A tyrosine on a surface loop lies at the heart of this site, with nonpolar side chains from the same loop and nearby helices around it. The target is a rhodanese domain-containing protein from Campylobacterota, and the binder is a nanobody. All structures and outcomes here are computed, and none has been measured in an assay.

Target sequence: MKKIIFIMMIGVSLMAQFKTISTSDVEQIVKDGKIAIIDIRRADEFKQYGTIKGSHKLTFFDSKGAYDIQKWMAKFTKIVKTKDTPFVLVCAHANRTKAVGRFLNENGYTNVQELDGGINYGWIDKGKKTVK

Starting nanobody: QVQLQESGGGLVQAGGSLRLSCAASGRTSSIVTMGWFRQAPGKEREFVAAVDFVGRRTYNADSVKGRFTISRDNAKNTVSLQMNSLKPEDTAVYYCAAAHSGRGYDGGYVYWGQGTQVTVSS

Co-folded model of the target and the binder:
């Protein structure tokens, strides 16, 4: 009875969650280099604030808030090759990543993560380095 | 690869209300905007309302602002248009449309339903 319940809970919970993860979790991801970090900010934000080391720069929303999902997904799927592949989304304050992360999770991506507070609150304000 | 099916059209008296629905089926995973257009006889098709699924933003044409409300049910790939305070000039064929871009009223609507007639009598 316990073993069956435990297996079912693991399967449901782990396969379908969109998670907000900590600064220290992202630090470990950067150190390990095994999980893609995808920064969805605009190019002017990359230039002004830099990125977390090793991040893929893949702008989602333009300055008018517009986007094209087919063009974005064509590039995204070259980085995140399966719907079970884990990845971390980053934006300035975690608002854009909540929108995009929810959409990806609703569309079958099972290991969607975002940095708590985005790069500004969850990285830069905590004294962590960026690269330009 | 996406089919759109409208329902809920009909005849209604001025000042009345009607609710249109549109269900999307097929390869819907890349649909990020759904909306409504209308076309009265002898007139050009015009934008009515849209909802952007990723940004969760709604858009309304000025002519229907405050009277029509678009909403989405994510679980069912369905959008609805609640039409209140209907006027004879709202009489048209209403078309559901869908897009792969989050641009609101702008182009990029590539899938279209067959349309549903709304007739508002004076």
């Amino acid at each position: 009875m316990k073993k069956i319940i435990f297996i079912m809970m693991i399967g449901v919970s782990l396969m379908a969650q969109f998670k907000t993860i900590s600064t220290s979790d992202v630090e470990q991801i950067v150190k390990d280099g095994k999980i893609a970090i995808i920064d969805i900010r605009r190019a002017d934000e990359f230039k002004q604030y830099g990125t977390i080391k090793g991040s893929h720069k893949l702008t989602f929303f333009d300055s008018k808030g517009a986007y094209d999902i087919q063009k974005w997904m064509a590039k995204f799927t070259k980085i995140v090759k399966t719907k079970d592949t884990p990845f971390v989304l980053v934006c300035a304050h975690a608002n854009r990543t909540k929108a995009v992360g929810r959409f990806l999770n609703e569309n079958g991506y099972t290991n969607v993560q975002e940095l708590d507070g985005g790069i500004n609150y969850g990285w830069i304000d905590k004294g962590k380095k960026t690269v330009k | 690869q996406v089919q759109l099916q409208e329902s809920g059209g009909g005849l209604v008296q001025a000042g009345g209300s009607l609710r249109l629905s549109c269900a999307a089926s097929g390869r819907t995973s890349s649909i990020v905007t759904m909306g409504w257009f209308r076309q009265a006889p002898g007139k050009e098709r015009e934008f009515v309302a849209a909802v952007d699924f990723v940004g969760r933003r709604t858009y309304n044409a000025d002519s229907v602002k405050g009277r029509f409300t678009i909403s989405r049910d994510n679980a069912k790939n369905t959008v609805s248009l609640q039409m209140n305070s209907l006027k004879p000039e709202d009489t048209a064929v209403y078309y559901c449309a869908a897009a792969h871009s989050g641009r609101g009223y702008d182009g990029g609507y590539v899938y279209w339903g067959q349309g549903t007639q709304v007739t508002v009598s004076s």

Numbering is sequential along each chain, not by an antibody scheme. At the start, the nanobody meets target Tyr67 with all three binding loops: Val32 in CDR1, Asp52 and Val54 in CDR2, and Gly102 in CDR3. Binder Arg56 forms a salt bridge with target Glu106. Each mutant is made from the best design so far and compared with it.

Ser29 in CDR1 only grazes target Phe103 and Asn107. What does S29G do?

Result: The mutant is about as good a predicted binder as the start, so Ser29 stays. Glycine grazes the same two residues, which suggests that the serine side chain contributes little.

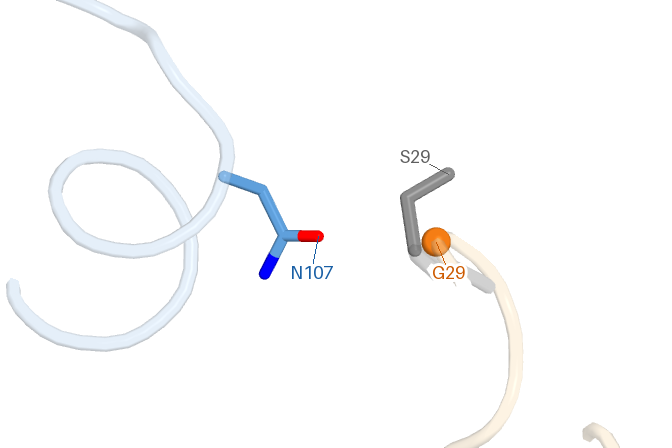
S29G beside target Asn107, with the old side chain in gray, the new one in orange and target residues in blue. These views use one predicted model apiece and draw its polar contacts as dashes; the text follows the consensus of the predictions, so the two can differ.

Asp52 in CDR2 lies against target Tyr67 and hydrogen-bonds to it. How does D52T fare?

Result: This is a poorer predicted binder. Threonine hardly reaches the tyrosine. Binder Val54 gains a backbone hydrogen bond to Tyr67, but binder Arg56 parts from target Glu106 and Arg102, and binder Arg57 loses its hydrogen bond to the backbone of target Gly65. The carboxylate, a good partner for a tyrosine hydroxyl, probably helps position the whole loop.

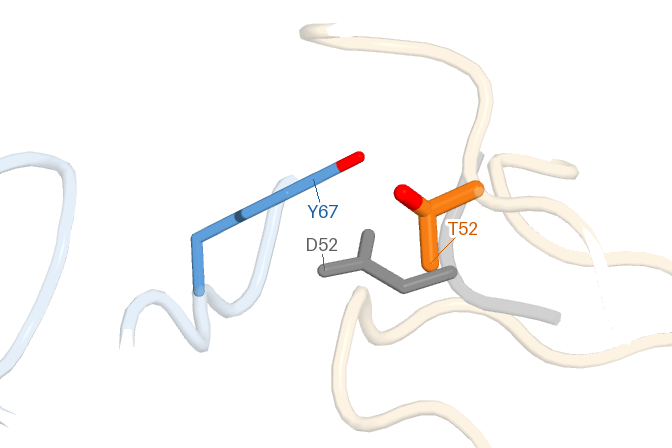
D52T with target Tyr67.

Phe53 in CDR2 makes only glancing contact with target Tyr67. What follows from F53M?

Result: A far poorer predicted binder emerges, with no reliable placement on the target. The contacts do not explain this, though the ring may support the shape of CDR2.

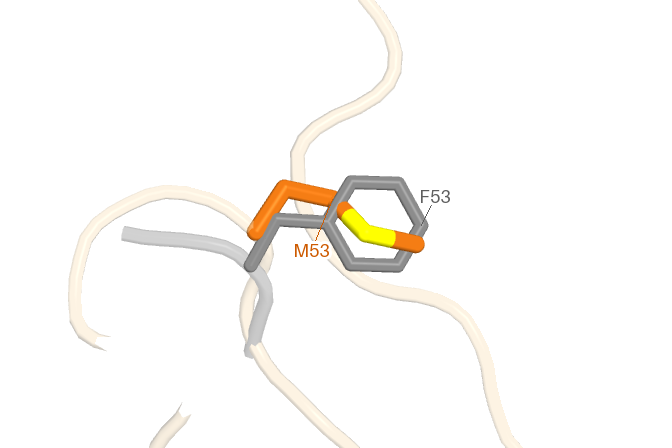
F53M, with no target residue near enough to draw.

Ile31 in CDR1 just brushes target Phe103. What is the effect of I31T?

Result: The change gives a much poorer predicted binder whose position is uncertain. So faint a contact hardly accounts for the loss. Perhaps the polar threonine disturbs packing within the nanobody.

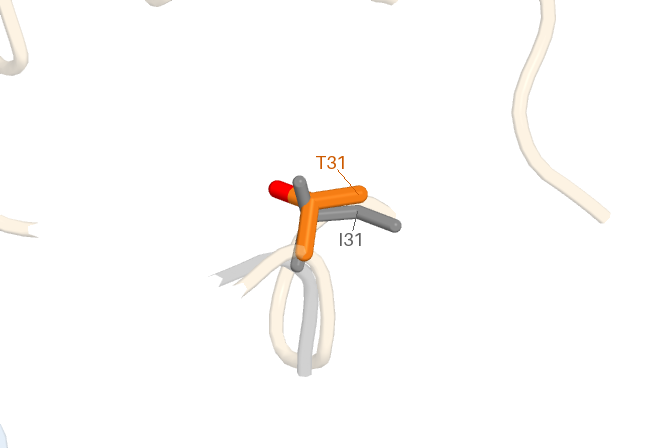
I31T, laid onto the earlier design's pose, with no target residue in drawing range.

Val54 in CDR2 sits among target Phe60, Tyr67, Ala99, Val100 and Phe103. How does V54G compare?

Result: It is a far poorer predicted binder, and no convincing complex forms. Removing the side chain probably leaves this hydrophobic pocket empty, and glycine may also loosen the loop.

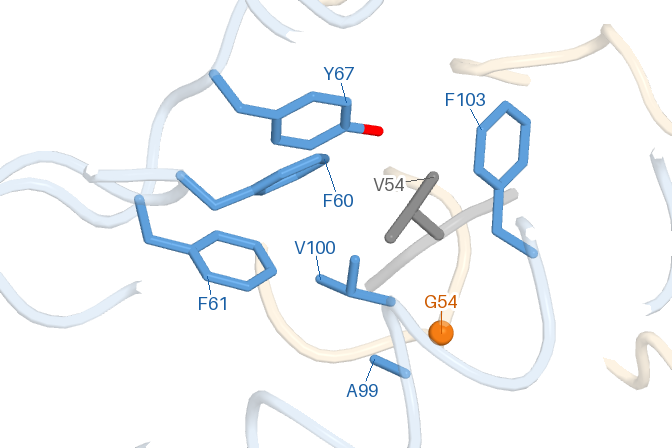
V54G among target Phe60, Phe61, Tyr67, Ala99, Val100 and Phe103.

Thr33 in CDR1 has no consistent contact with the target. What happens with T33R?

Result: The mutant is a much poorer predicted binder and cannot be placed with confidence. No lost target contact explains it, but a long, charged side chain may crowd the neighboring binding loops.

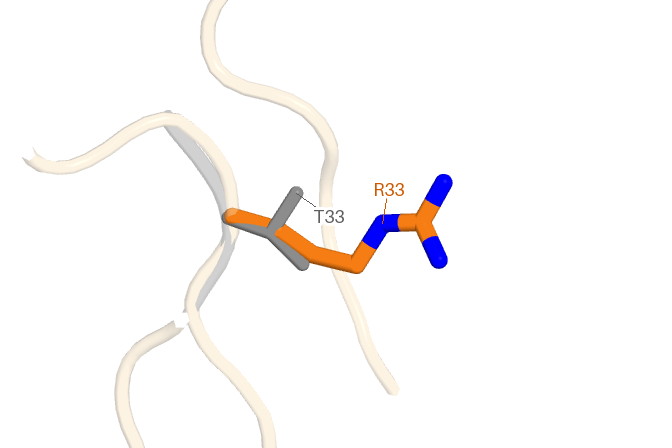
T33R, laid onto the earlier design's pose, with no target residue close enough to show.

Gly102 in CDR3 shares a backbone-to-backbone hydrogen bond with target Tyr67. What does G102T bring?

Result: Threonine makes a far poorer predicted binder. Yet it keeps that bond, adds another to the tyrosine's backbone and packs against the residue, so the contacts give no reason for the drop. The loop may need a conformation that glycine adopts more easily.

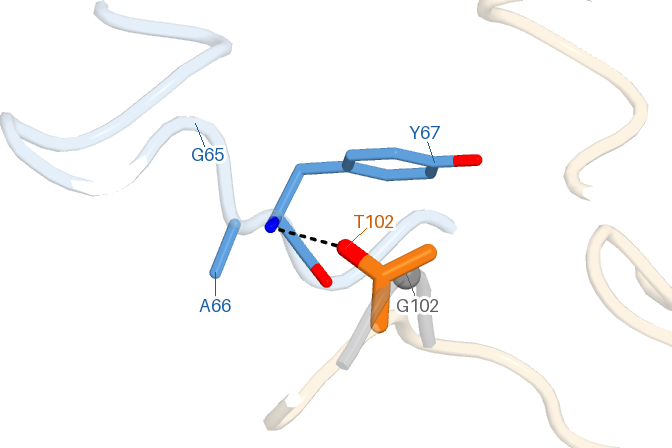
G102T with target Gly65, Ala66 and Tyr67.

Binder Ser29 lies at the fringe of target Phe103 and Asn107. How does S29K turn out?

Result: It is neither a better nor a poorer predicted binder to any clear degree, and serine is retained. Lysine comes near the like charge of target Lys83 at no evident cost. As with glycine, the position seems tolerant.

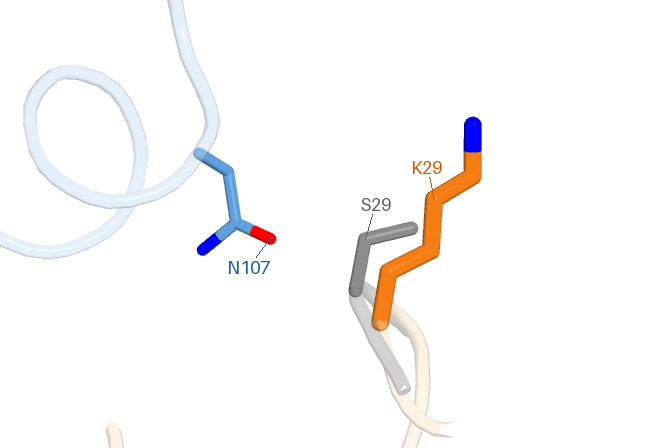
S29K beside target Asn107.

Ser101 in CDR3 lightly touches target Tyr67 and Asp68. What comes of S101R?

Result: The design becomes a much poorer predicted binder, without a dependable pose. Arginine could in principle pair with the aspartate, but it may be too large for the space.

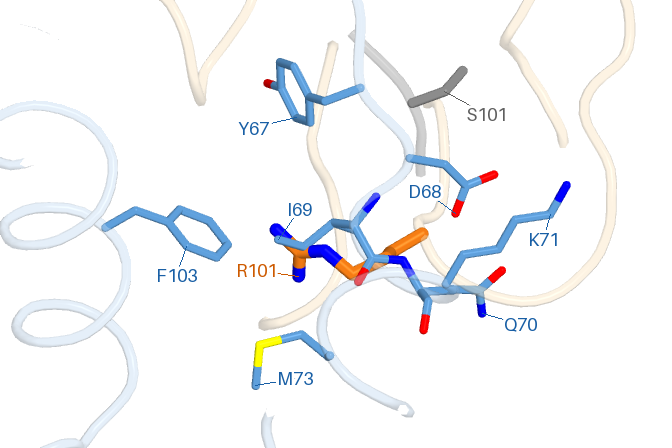
S101R, laid onto the earlier design's pose, with target Tyr67, Asp68, Ile69, Gln70, Lys71, Met73 and Phe103.

Val32 in CDR1 nestles against target Tyr67, Ile69 and Phe103. Where does V32W lead?

Result: It leads to a far poorer predicted binder with no settled position on the target. Tryptophan suits nonpolar surroundings, but its double ring probably overfills a space that valine fits.

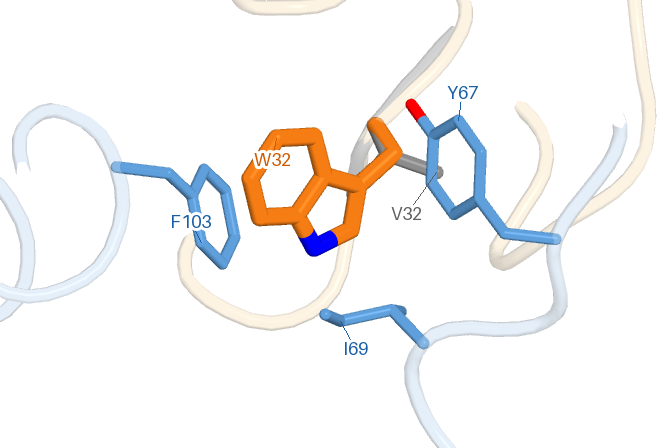
V32W, laid onto the earlier design's pose, with target Tyr67, Ile69 and Phe103.

Binder Ser101, skimming target Tyr67 and Asp68, lies between two residues that bond to the target's backbone. What does S101P do?

Result: Proline yields a much poorer predicted binder, and the arrangement of the complex is uncertain. Its ring restricts the backbone and may pull the flanking hydrogen bonds out of line.

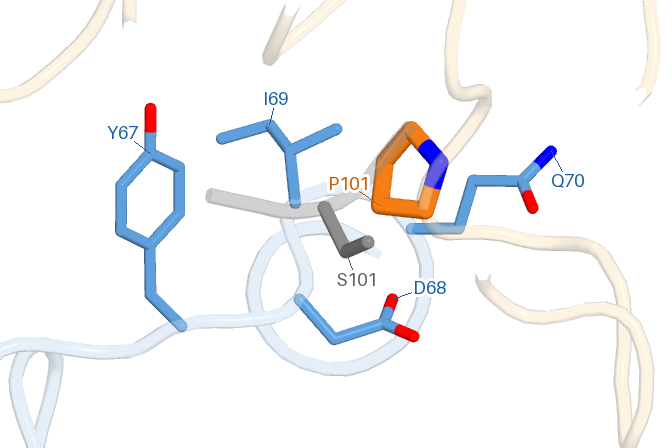
S101P, laid onto the earlier design's pose, with target Tyr67, Asp68, Ile69 and Gln70.

Gly55 in CDR2 scarcely meets target Tyr67. How does G55L fare?

Result: This mutant is a better predicted binder and replaces the start as the best design so far. Leucine rests on target Phe61, while binder Arg57 gives up its hydrogen bond to the backbone of target Gly65. Covering the aromatic ring appears to be worth more than that bond.

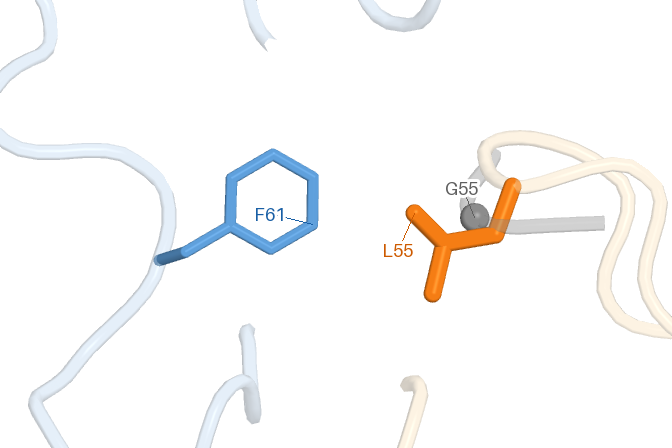
G55L with target Phe61.

His100 in CDR3 bonds backbone to backbone with target Ile69 and leans on target Gln70. With Leu55 in place, what is the effect of H100T?

Result: The change makes a poorer predicted binder, so histidine stays. Threonine preserves both contacts, but binder Val54 loses touch with target Val100. The smaller, branched side chain may shift how the nanobody sits, with effects that reach CDR2.

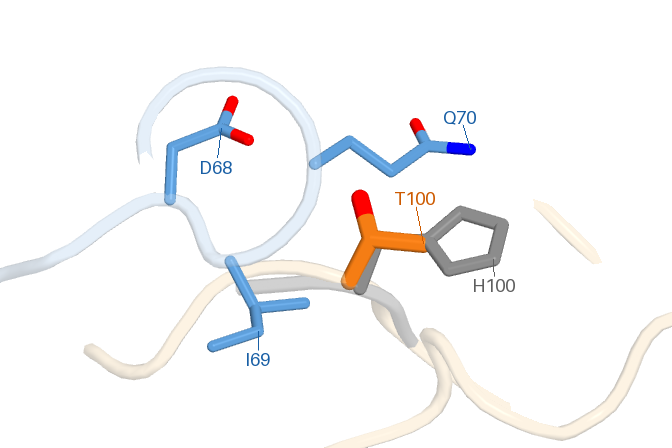
H100T with target Asp68, Ile69 and Gln70.

Binder Ser101 still has only marginal contact with target Tyr67 and Asp68. What happens with S101T?

Result: A better predicted binder emerges, and S101T is carried forward with G55L. Threonine packs against target Asp68, and binder Val54 gains a backbone hydrogen bond to target Arg102. One extra methyl group probably fills a small gap without the bulk of arginine or the backbone constraint of proline.

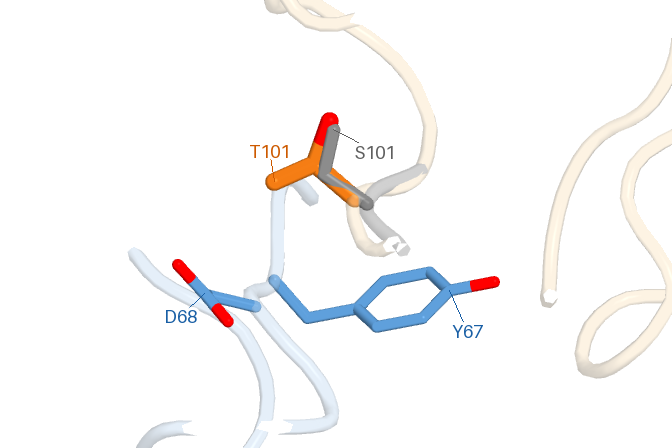
S101T with target Tyr67 and Asp68.

Ser30 in CDR1 is just within reach of target Ile69 and Gln70. How does S30L compare with G55L+S101T alone?

Result: It is a better predicted binder and becomes the best design so far. Leucine settles against both residues, although a hydrogen bond between binder His100 and target Gln70 in the preceding design is lost. The added nonpolar contact likely outweighs it.

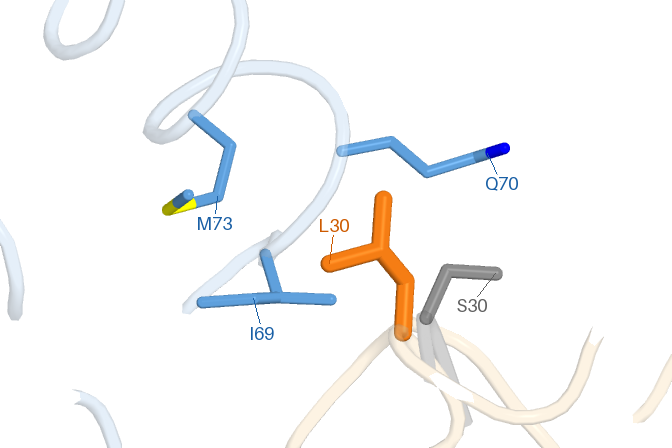
S30L with target Ile69, Gln70 and Met73.

Binder Gly102 retains its backbone hydrogen bond with target Tyr67 in S30L+G55L+S101T. What follows from G102P?

Result: The mutant is a far poorer predicted binder. Proline lies against the tyrosine but loses the bond, and binder His100 loses its backbone bond with target Ile69. Binder Leu30 leaves target Gln70 and binder Val54 leaves target Val100, while the nanobody's framework Arg72 gains a salt bridge with target Glu106. Proline has no amide hydrogen to donate, but threonine keeps the bond and also fares badly, so glycine's small size or backbone freedom probably matters too.

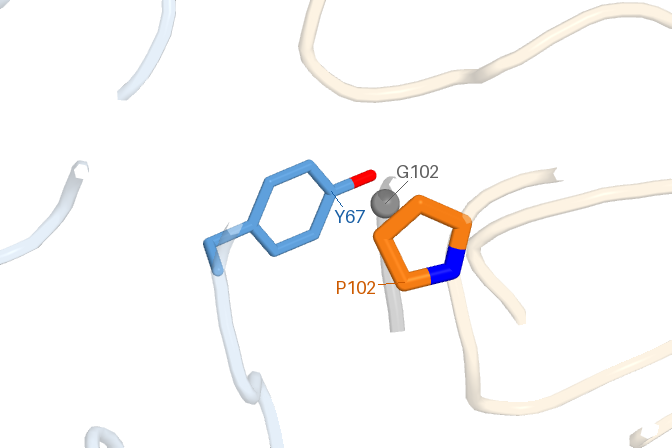
G102P with target Tyr67.

The best design overall is S30L+G55L+S101T, a far better predicted binder than the start, with a confidently modelled interface.

Final nanobody: QVQLQESGGGLVQAGGSLRLSCAASGRTSLIVTMGWFRQAPGKEREFVAAVDFVLRRTYNADSVKGRFTISRDNAKNTVSLQMNSLKPEDTAVYYCAAAHTGRGYDGGYVYWGQGTQVTVSS

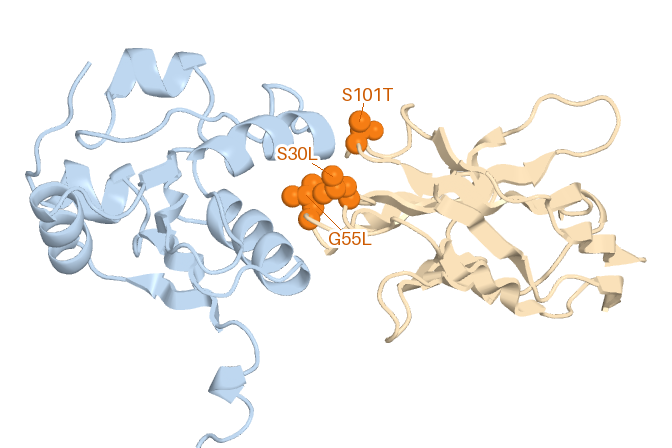
The whole final complex, with the target in pale blue, the binder in pale orange and the side chains that differ from the start as orange spheres.

The predictions favor a binder that surrounds target Tyr67, with aspartate at position 52 to hydrogen-bond to it and compact nonpolar valines at 32 and 54 to fit the surface around it. In CDR3 they favor histidine at 100 and glycine at 102, bonded to the backbones of target Ile69 and Tyr67, with a small threonine between them against target Asp68. At the edges, leucine at 30 covers target Ile69 and Gln70, and leucine at 55 covers target Phe61. Binder Arg56 pairs with target Glu106, though no mutant tests it directly.

The predictions disfavor removing the side chain at binder position 54, much greater bulk at 32 or 101, proline at 101 or 102, and threonine at 52, 100 or 102. They also favor keeping binder Ile31, Thr33 and Phe53. Position 29 accepts both changes tried, but those three residues suggest that having little contact with the target does not make a residue free to change.